User: What surface does this minibinder cover on its target, a response regulator receiver from Sphingobium?

Target: MIVLVVEDEALVNMNVCDFLVDQEFTVFSARDAHEALSLMEELGDAVDLLFTDVNMPGELDGFDLVRLVHNRWPGVRMLITTGGREPSDLPPDLQKFGPMLPKPYRLEILGMMAAKMIVAD

Starting binder: QIPPEKAIYARVTERDGEYEAVIRAGDTQISQRLTEAKAERLRGAGFHEEQILDEESAELVAAALPFDVRRFLLSRYRRLLQ

Here is the predicted structure of the unmutated complex.
């Protein structure tokens, strides 16, 4: 089972990846939306779950990434994290793409959500 | 010759009695749990320390990975040679 982790902070990215490998996921990681999209173009439907931060700098942000992945690879499940944003502060259409996991979050909760999303559907 | 910033690197690490392959390609990292047998094979080939991949070692590392990860790694490596 393949999870793509998109997080621009190196220590957060590493901690999430280490935890998910311990949960028996294969983990690909990227530090921005452009690299994440490049990985999606190479991996396609092999990715089971996209776990992405929406608060990423650059011309292509995390909202753009989520919409692009949904349109091009609709079978990929999404789990969205945000730093300092309430779900009500996000565009309403984004909440339909997957559950939200606001920062700070517990890695155990992330692992339970990831396993449920990949297995349940 | 592949510039160091574009090269692919691999290492076998151990954490809490489990082994994993950590593969770096630019800003991309792949982390994959390994069986002990595969980990021992790769560590014996020098991957107890981070090594740059060449044609032979890319095939060796890829053989230890699940199919989709193997395909990704070999495809990335081949593109570096172009």
């Amino acid at each position: 089972m393949i999870v793509l982790v998109v997080e621009d902070e190196a220590l957060v990215n590493m901690n999430v990846c280490d935890f998910l490998v311990d949960q028996e996921f294969t983990v690909f990681s990227a530090r921005d939306a452009h690299e994440a999209l490049s990985l999606m173009e190479e991996l396609g439907d092999a990715v089971d779950l996209l776990f992405t931060d929406v608060n990423m700098p650059g011309e292509l942000d995390g909202f753009d990434l989520v919409r692009l992945v949904h349109n091009r690879w609709p079978g990929v499940r999404m789990l969205i994290t945000t730093g300092g944003r309430e779900p009500s502060d996000l565009p309403p259409d984004l909440q339909k793409f997957g559950p939200m996991l606001p920062k700070p979050y517990r890695l155990e909760i992330l692992g339970m959500m990831a396993a449920k999303m990949i297995v349940a559907d | 010759q592949i510039p160091p910033e574009k090269a692919i690197y691999a290492r076998v690490t151990e954490r809490d009695g489990e082994y994993e392959a950590v593969i770096r390609a630019g800003d991309t990292q792949i982390s994959q749990r390994l069986t002990e047998a595969k980990a021992e094979r790769l560590r014996g080939a020098g991957f107890h320390e981070e090594q740059i991949l060449d044609e032979e070692s890319a095939e060796l590392v890829a053989a230890a990975l699940p199919f989709d990860v193997r395909r990704f790694l070999l495809s990335r490596y081949r593109r570096l040679l172009q």

Advisor: It covers an exposed strand and the helices on either side, where hydrophobic side chains lie among acidic ones. The binder's third strand pairs with the backbone of target V27 and S29. Its third helix rests against target F28, L39, E42 and L43, while binder R15 and R33 reach toward target D22 on the other flank. All structures and binding effects here are computed from modelled interfaces, not measured.

User: What does T28K/I30L/Q32H do in the binder's third strand?

Advisor: It is predicted to greatly destabilize the complex relative to the start. Originally, binder T28 lies against target E35 and L39, binder I30 against target F28, and binder Q32 hydrogen-bonds to target T26. The variant has no reliable placement, so its contacts are unknown and no single substitution can be blamed.

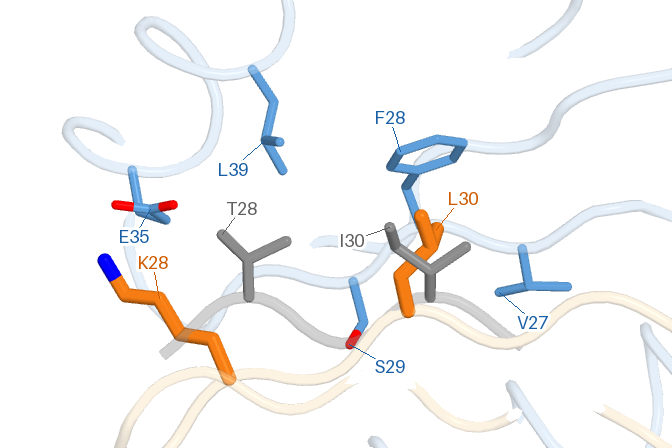
T28K/I30L overlaid on the earlier pose near target V27, F28, S29, E35 and L39, with old side chains gray, new ones orange and target residues blue. Here and below, any dashes link polar atoms that lie close in one sampled model; the text follows the consensus of the predictions, so the two can differ.

User: And T28Y alone?

Advisor: A large stabilization is predicted, making this the running best. Tyrosine meets the same target E35 and L39, and its broad ring probably covers them better than threonine does. Binder D27 also gains contact with target E35, and binder R76 gains hydrogen bonds to target S38.

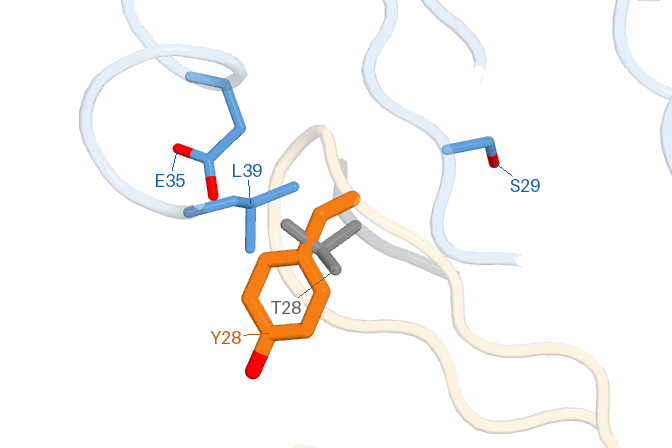
T28Y beside target S29, E35 and L39.

User: Keeping that tyrosine, how does Q29G/R33H fare on the same strand?

Advisor: The pair is predicted to destabilize the complex. Glycine preserves the backbone pairing with target S29. Binder R33, however, forms salt bridges with target D22 and E24 and bonds to the backbone of target V21, whereas the shorter, mostly neutral histidine only grazes that valine. Those losses are a likely cause, though glycine may also loosen the strand.

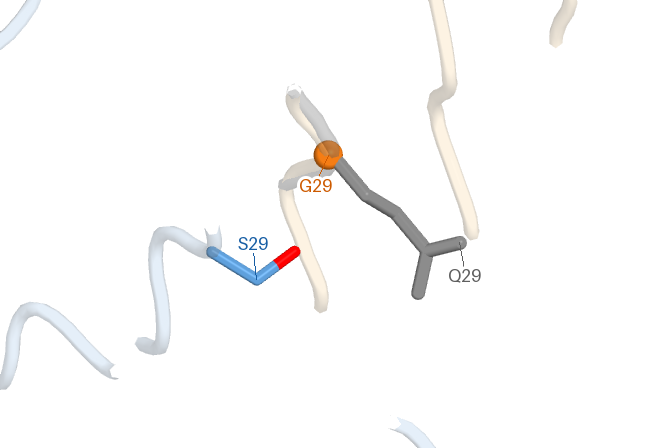
Q29G opposite target S29.

User: What about Y28V/R76D/R79Y, spanning the third strand and third helix?

Advisor: This round is predicted to destabilize the complex severely, leaving no dependable pose. It removes the ring over target L39, both arginines' salt bridges to target E42, and binder R76's links to target E35 and S38. Aspartate would plausibly be repelled by that acidic helix.

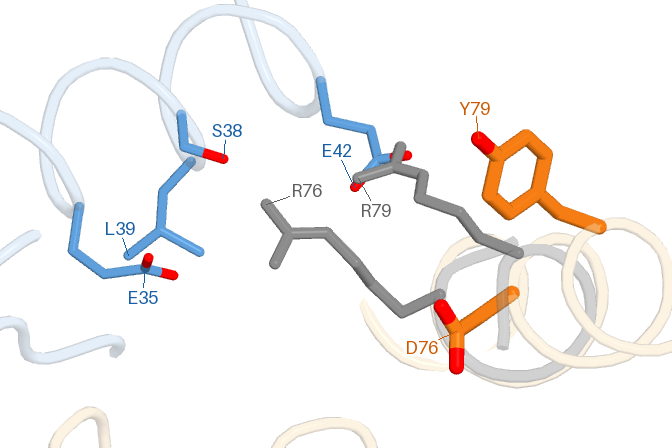
R76D/R79Y overlaid on the earlier pose near target E35, S38, L39 and E42.

User: And S75V/R76M, both in the third helix?

Advisor: Strong destabilization is predicted. Binder S75 hydrogen-bonds to target E42, and binder R76 engages target E35, S38 and E42. The variant cannot be placed with confidence, but neither hydrophobic replacement could supply those polar bonds.

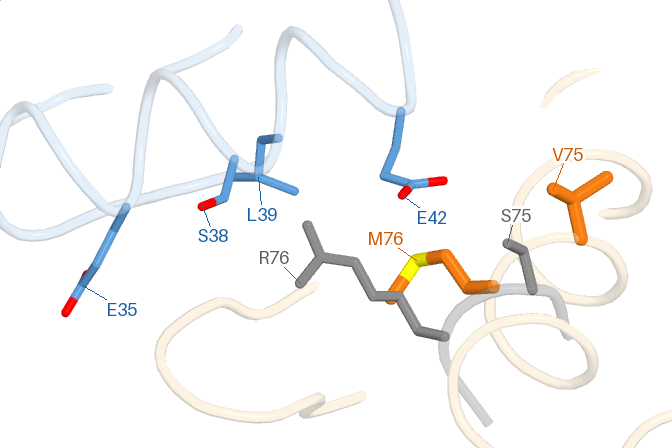
S75V/R76M with target E35, S38, L39 and E42.

User: Earlier in that helix, what does D68I/V69T do?

Advisor: Predicted stability is essentially unchanged, so the running best stands. Binder position 68 trades contact with target A46 for target I2. At binder position 69, valine's contact with target F28 fades to threonine's light brush against target T26 and F28. A gain and a loss may cancel.

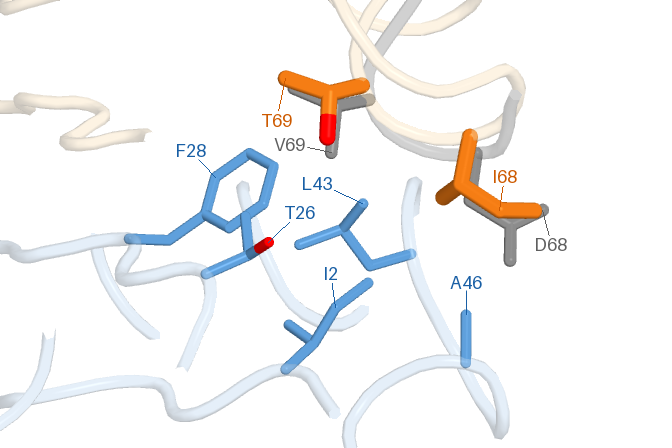
D68I/V69T among target I2, T26, F28, L43 and A46.

User: How does D27N/I30V/R33M compare?

Advisor: It is predicted to destabilize the complex substantially. In the binder's loop, asparagine replaces a like-charge approach to target D32 with a hydrogen bond, and binder V30 still meets target F28. Methionine touches target V21 but gives up arginine's backbone bond there and its salt bridges to target D22 and E24. That loss may outweigh any benefit in the loop.

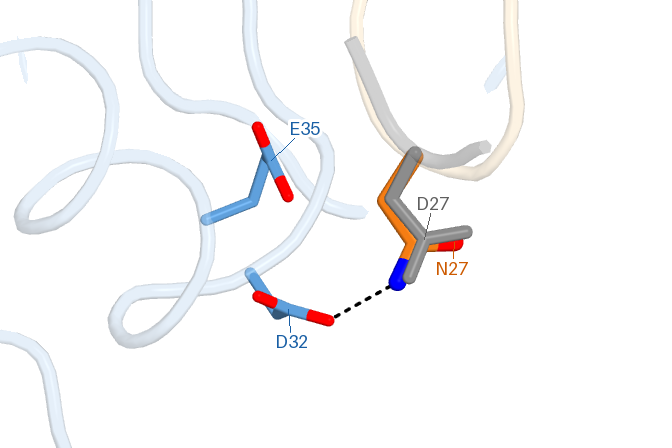
D27N near target D32 and E35.

User: What happens with E20I/Y28H, on the second and third strands?

Advisor: The complex is predicted to be greatly destabilized. Isoleucine keeps contact with target V21 and removes a negative charge near target D18. Histidine retains target L39 but loses target E35. Elsewhere, binder R33 loses its bonds to target V21 and D22, and binder R76 its bond to the backbone of target S38, so the cost may be spread across the interface.

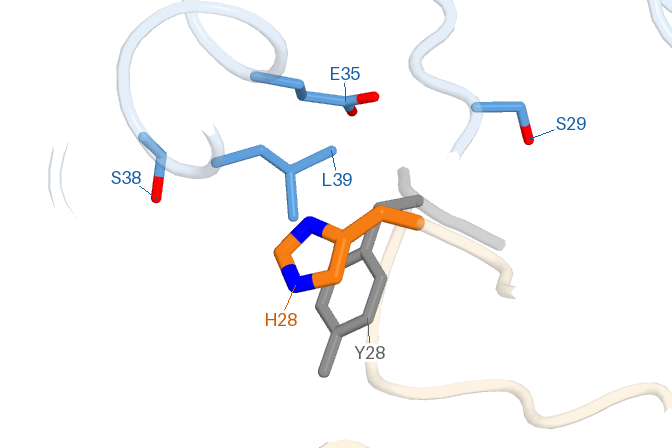
Y28H with target S29, E35, S38 and L39.

User: And E20Q/Y28E/F72Q?

Advisor: Heavy destabilization is predicted, with no trustworthy pose. Binder F72, on the third helix, normally sits among target F28, L39, E42 and L43. Polar glutamine seems poorly suited to that largely hydrophobic patch, and glutamate at binder position 28 would approach target E35. Removing the charge near target D18 evidently does not compensate.

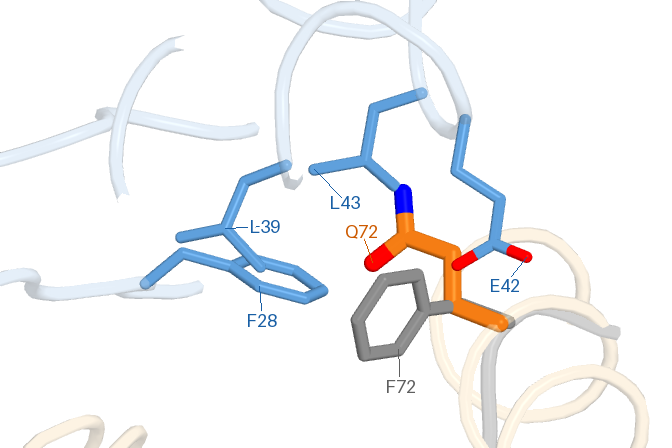
F72Q overlaid on the earlier pose near target F28, L39, E42 and L43.

User: What does D27F do alone in the loop?

Advisor: This substitution is predicted to destabilize the complex. Phenylalanine still touches target E35 and removes the like charge near target D32, but the backbone hydrogen bond to target R31 disappears. Aspartate and asparagine both keep that bond, suggesting that they suit the loop's shape better.

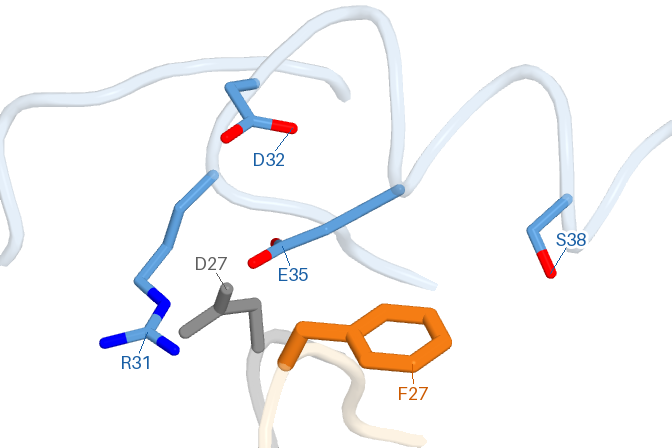
D27F beside target R31, D32, E35 and S38.

User: How about I30A/D68H?

Advisor: Together they are predicted to destabilize the complex sharply. Binder I30 rests on target F28, and binder D68 on target A46. Alanine may be too small to cover the target's aromatic ring, but without a reliable pose the histidine's part stays unclear.

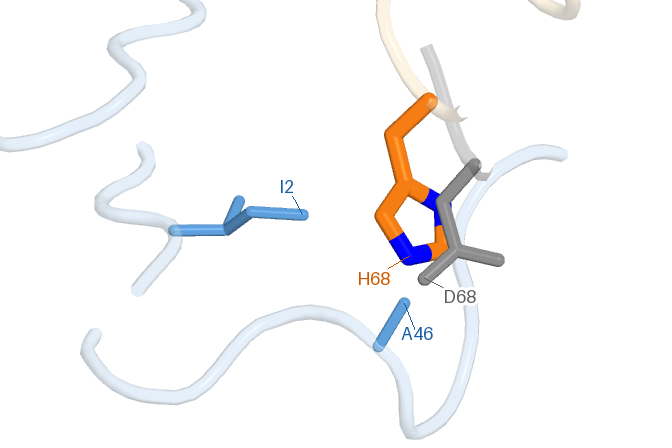
D68H near target I2 and A46.

User: And D68E/R76K, in the third helix?

Advisor: Destabilization is predicted, although both charges are preserved. Glutamate touches target A46 just as aspartate does. Lysine stays against target E42 but lacks arginine's salt bridges to target E35 and E42 and its hydrogen bonds to target S38. Arginine's broad, multiply bonding tip probably offers more than charge alone.

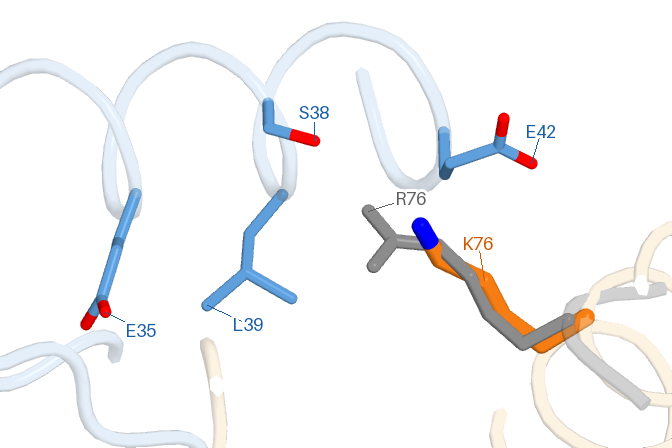
R76K with target E35, S38, L39 and E42.

User: What comes of G26P/D68V, in the loop and third helix?

Advisor: This pair is predicted to stabilize the complex and joins T28Y in the running best. Valine contacts target I2 instead of target A46, matching two branched hydrophobic side chains, though binder R76 loses some contact with target E42. Neither glycine nor proline touches the target steadily, but proline may stiffen the loop. Either substitution could supply the gain.

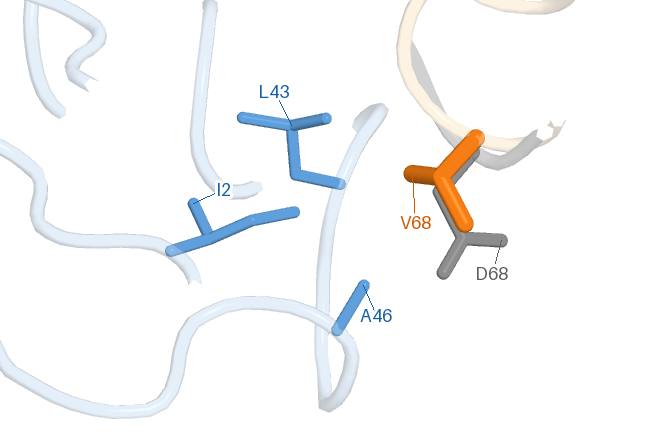
D68V near target I2, L43 and A46.

User: From there, what does R15E/V68L do?

Advisor: It is predicted to destabilize the complex strongly. On the binder's first strand, R15 forms salt bridges with target D18 and D22 and bonds to the former's backbone. Glutamate makes no lasting contact, presumably because those acids repel it. Leucine, meanwhile, loses target I2 and only skims target A46.

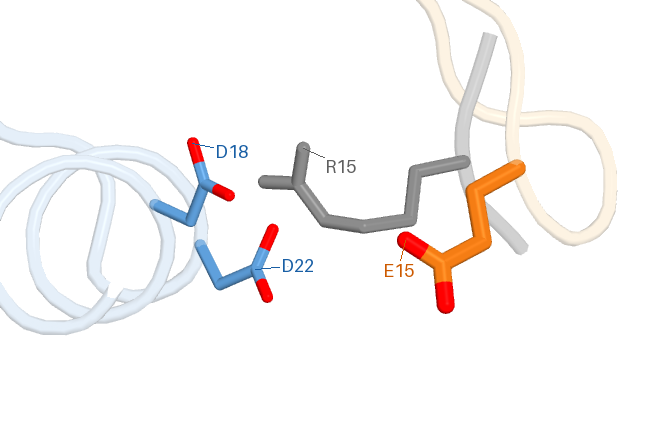
R15E with target D18 and D22.

User: And E20K/S31D/R76Y?

Advisor: The prediction is a large destabilization. Lysine gains a salt bridge to target D18, but binder D31, while keeping its backbone pairing with target V27, brings a negative charge near that same acid. Tyrosine loses arginine's bonds to target S38 and E42, and binder R15 and R33 lose their bonds to the target backbone. One new charge pair apparently cannot offset all this.

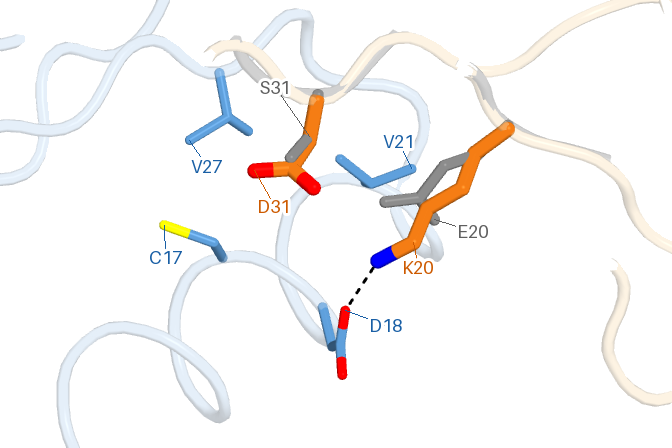
E20K/S31D with target C17, D18, V21 and V27.

User: How does Q29W/S31F/S75K fare?

Advisor: The trio is predicted to stabilize the complex and is carried into the running best. Both strand positions keep their backbone pairing and add side-chain contacts: tryptophan with target M14, phenylalanine with target M14, C17, V21 and V27. On the helix, lysine replaces serine's hydrogen bond to target E42 with a salt bridge. Hydrophobic burial and charge pairing may both contribute.

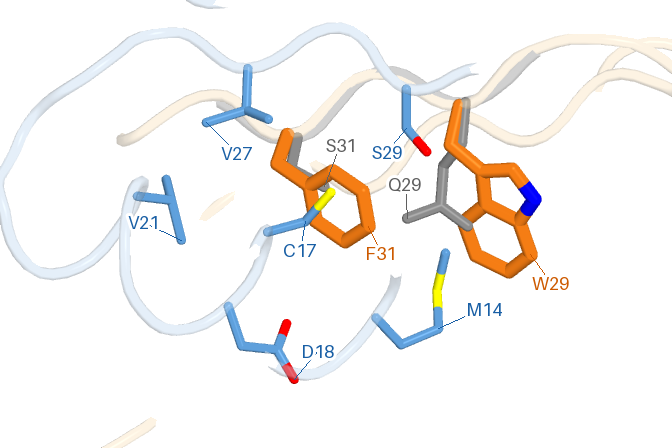
Q29W/S31F with target M14, C17, D18, V21, V27 and S29.

User: On that design, what about F31W/R76T?

Advisor: This round is predicted to destabilize the complex. Tryptophan keeps phenylalanine's partners and adds target D18, while threonine loses arginine's hydrogen bonds to target S38 and makes no steady contact. The missing arginine fits earlier rounds as an explanation, though the larger ring may also carry a cost.

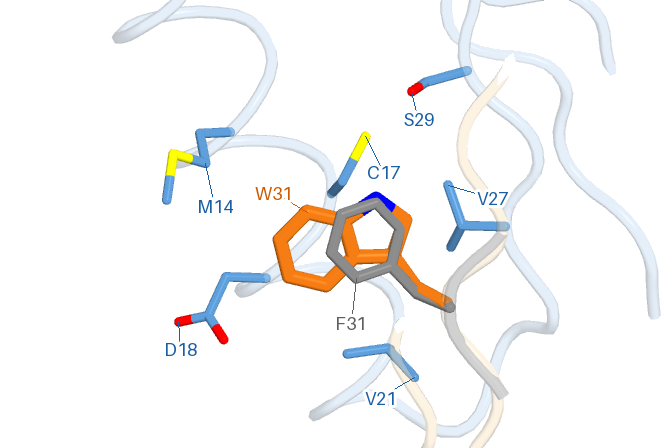
F31W among target M14, C17, D18, V21, V27 and S29.

User: And F72W alone?

Advisor: It is predicted to greatly destabilize the complex. Tryptophan still meets target F28, L39, E42 and L43, and even hydrogen-bonds to the glutamate. However, binder V68 leaves target I2, and binder K75 lies less closely against target E42. The bulkier ring may displace the helix, though the contacts do not fully explain so large an effect.

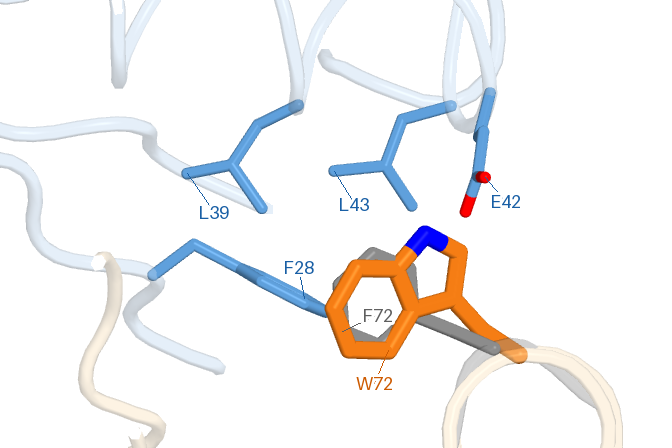
F72W among target F28, L39, E42 and L43.

User: What does E20I/F72N/R76F do?

Advisor: Severe destabilization is predicted, and the variant's placement is uncertain. Isoleucine removes a negative charge near target D18 and D22, but asparagine takes away the ring against target F28, L39 and L43, and phenylalanine cannot reproduce arginine's hydrogen bonds to target S38. Both helix substitutions plausibly hurt.

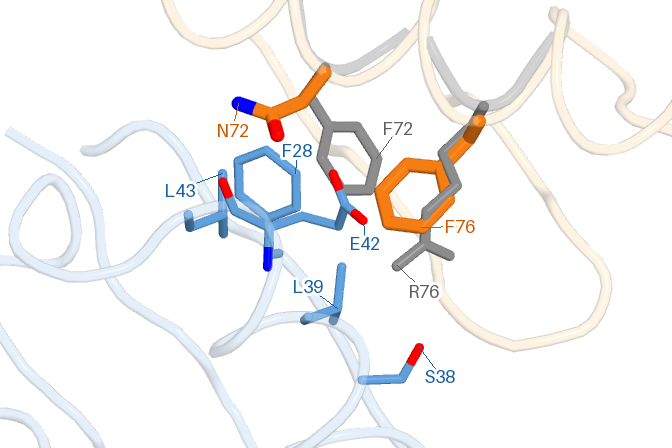
F72N/R76F with target F28, S38, L39, E42 and L43.

User: Which design ranks highest overall?

Advisor: The one carrying G26P/T28Y/Q29W/S31F/D68V/S75K, which together are predicted to greatly stabilize the complex relative to the start.

Its sequence: QIPPEKAIYARVTERDGEYEAVIRAPDYWIFQRLTEAKAERLRGAGFHEEQILDEESAELVAAALPFVVRRFLLKRYRRLLQ

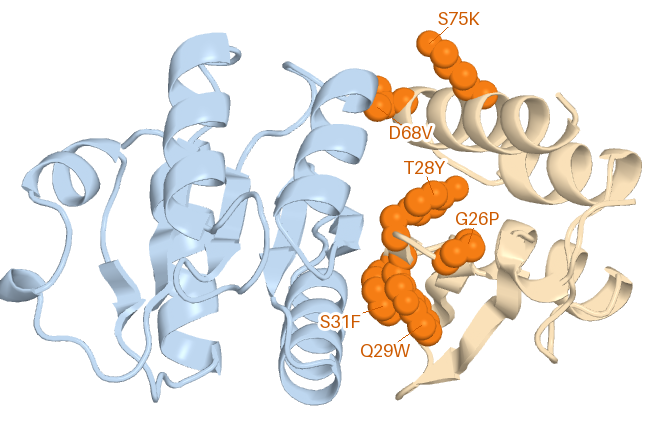
The whole final complex, with the target pale blue, the binder pale orange and side chains that differ from the start as orange spheres.

User: So what does this target want from a binder?

Advisor: The predictions favor a strand paired with target V27 and S29, carrying hydrophobic side chains on both faces. Binder Y28 over target L39 has the clearest support, since its gain appears alone. Binder I30 covers target F28, while binder W29 and F31, favored as part of a combination, cover the patch around target M14. On the third helix, the preferred design keeps phenylalanine at 72 and valines at 68 and 69.

Around this core, the predictions favor positive, hydrogen-bonding side chains: binder R15 and R33 near target D22, binder R76 at target S38, and binder K75 and R79 at target E42.

They disfavor tryptophan at binder position 72 and phenylalanine at 27. Combined substitutions also argue, less directly, against replacing those arginines, shrinking binder I30, making binder position 72 polar, or adding acids opposite the target's own.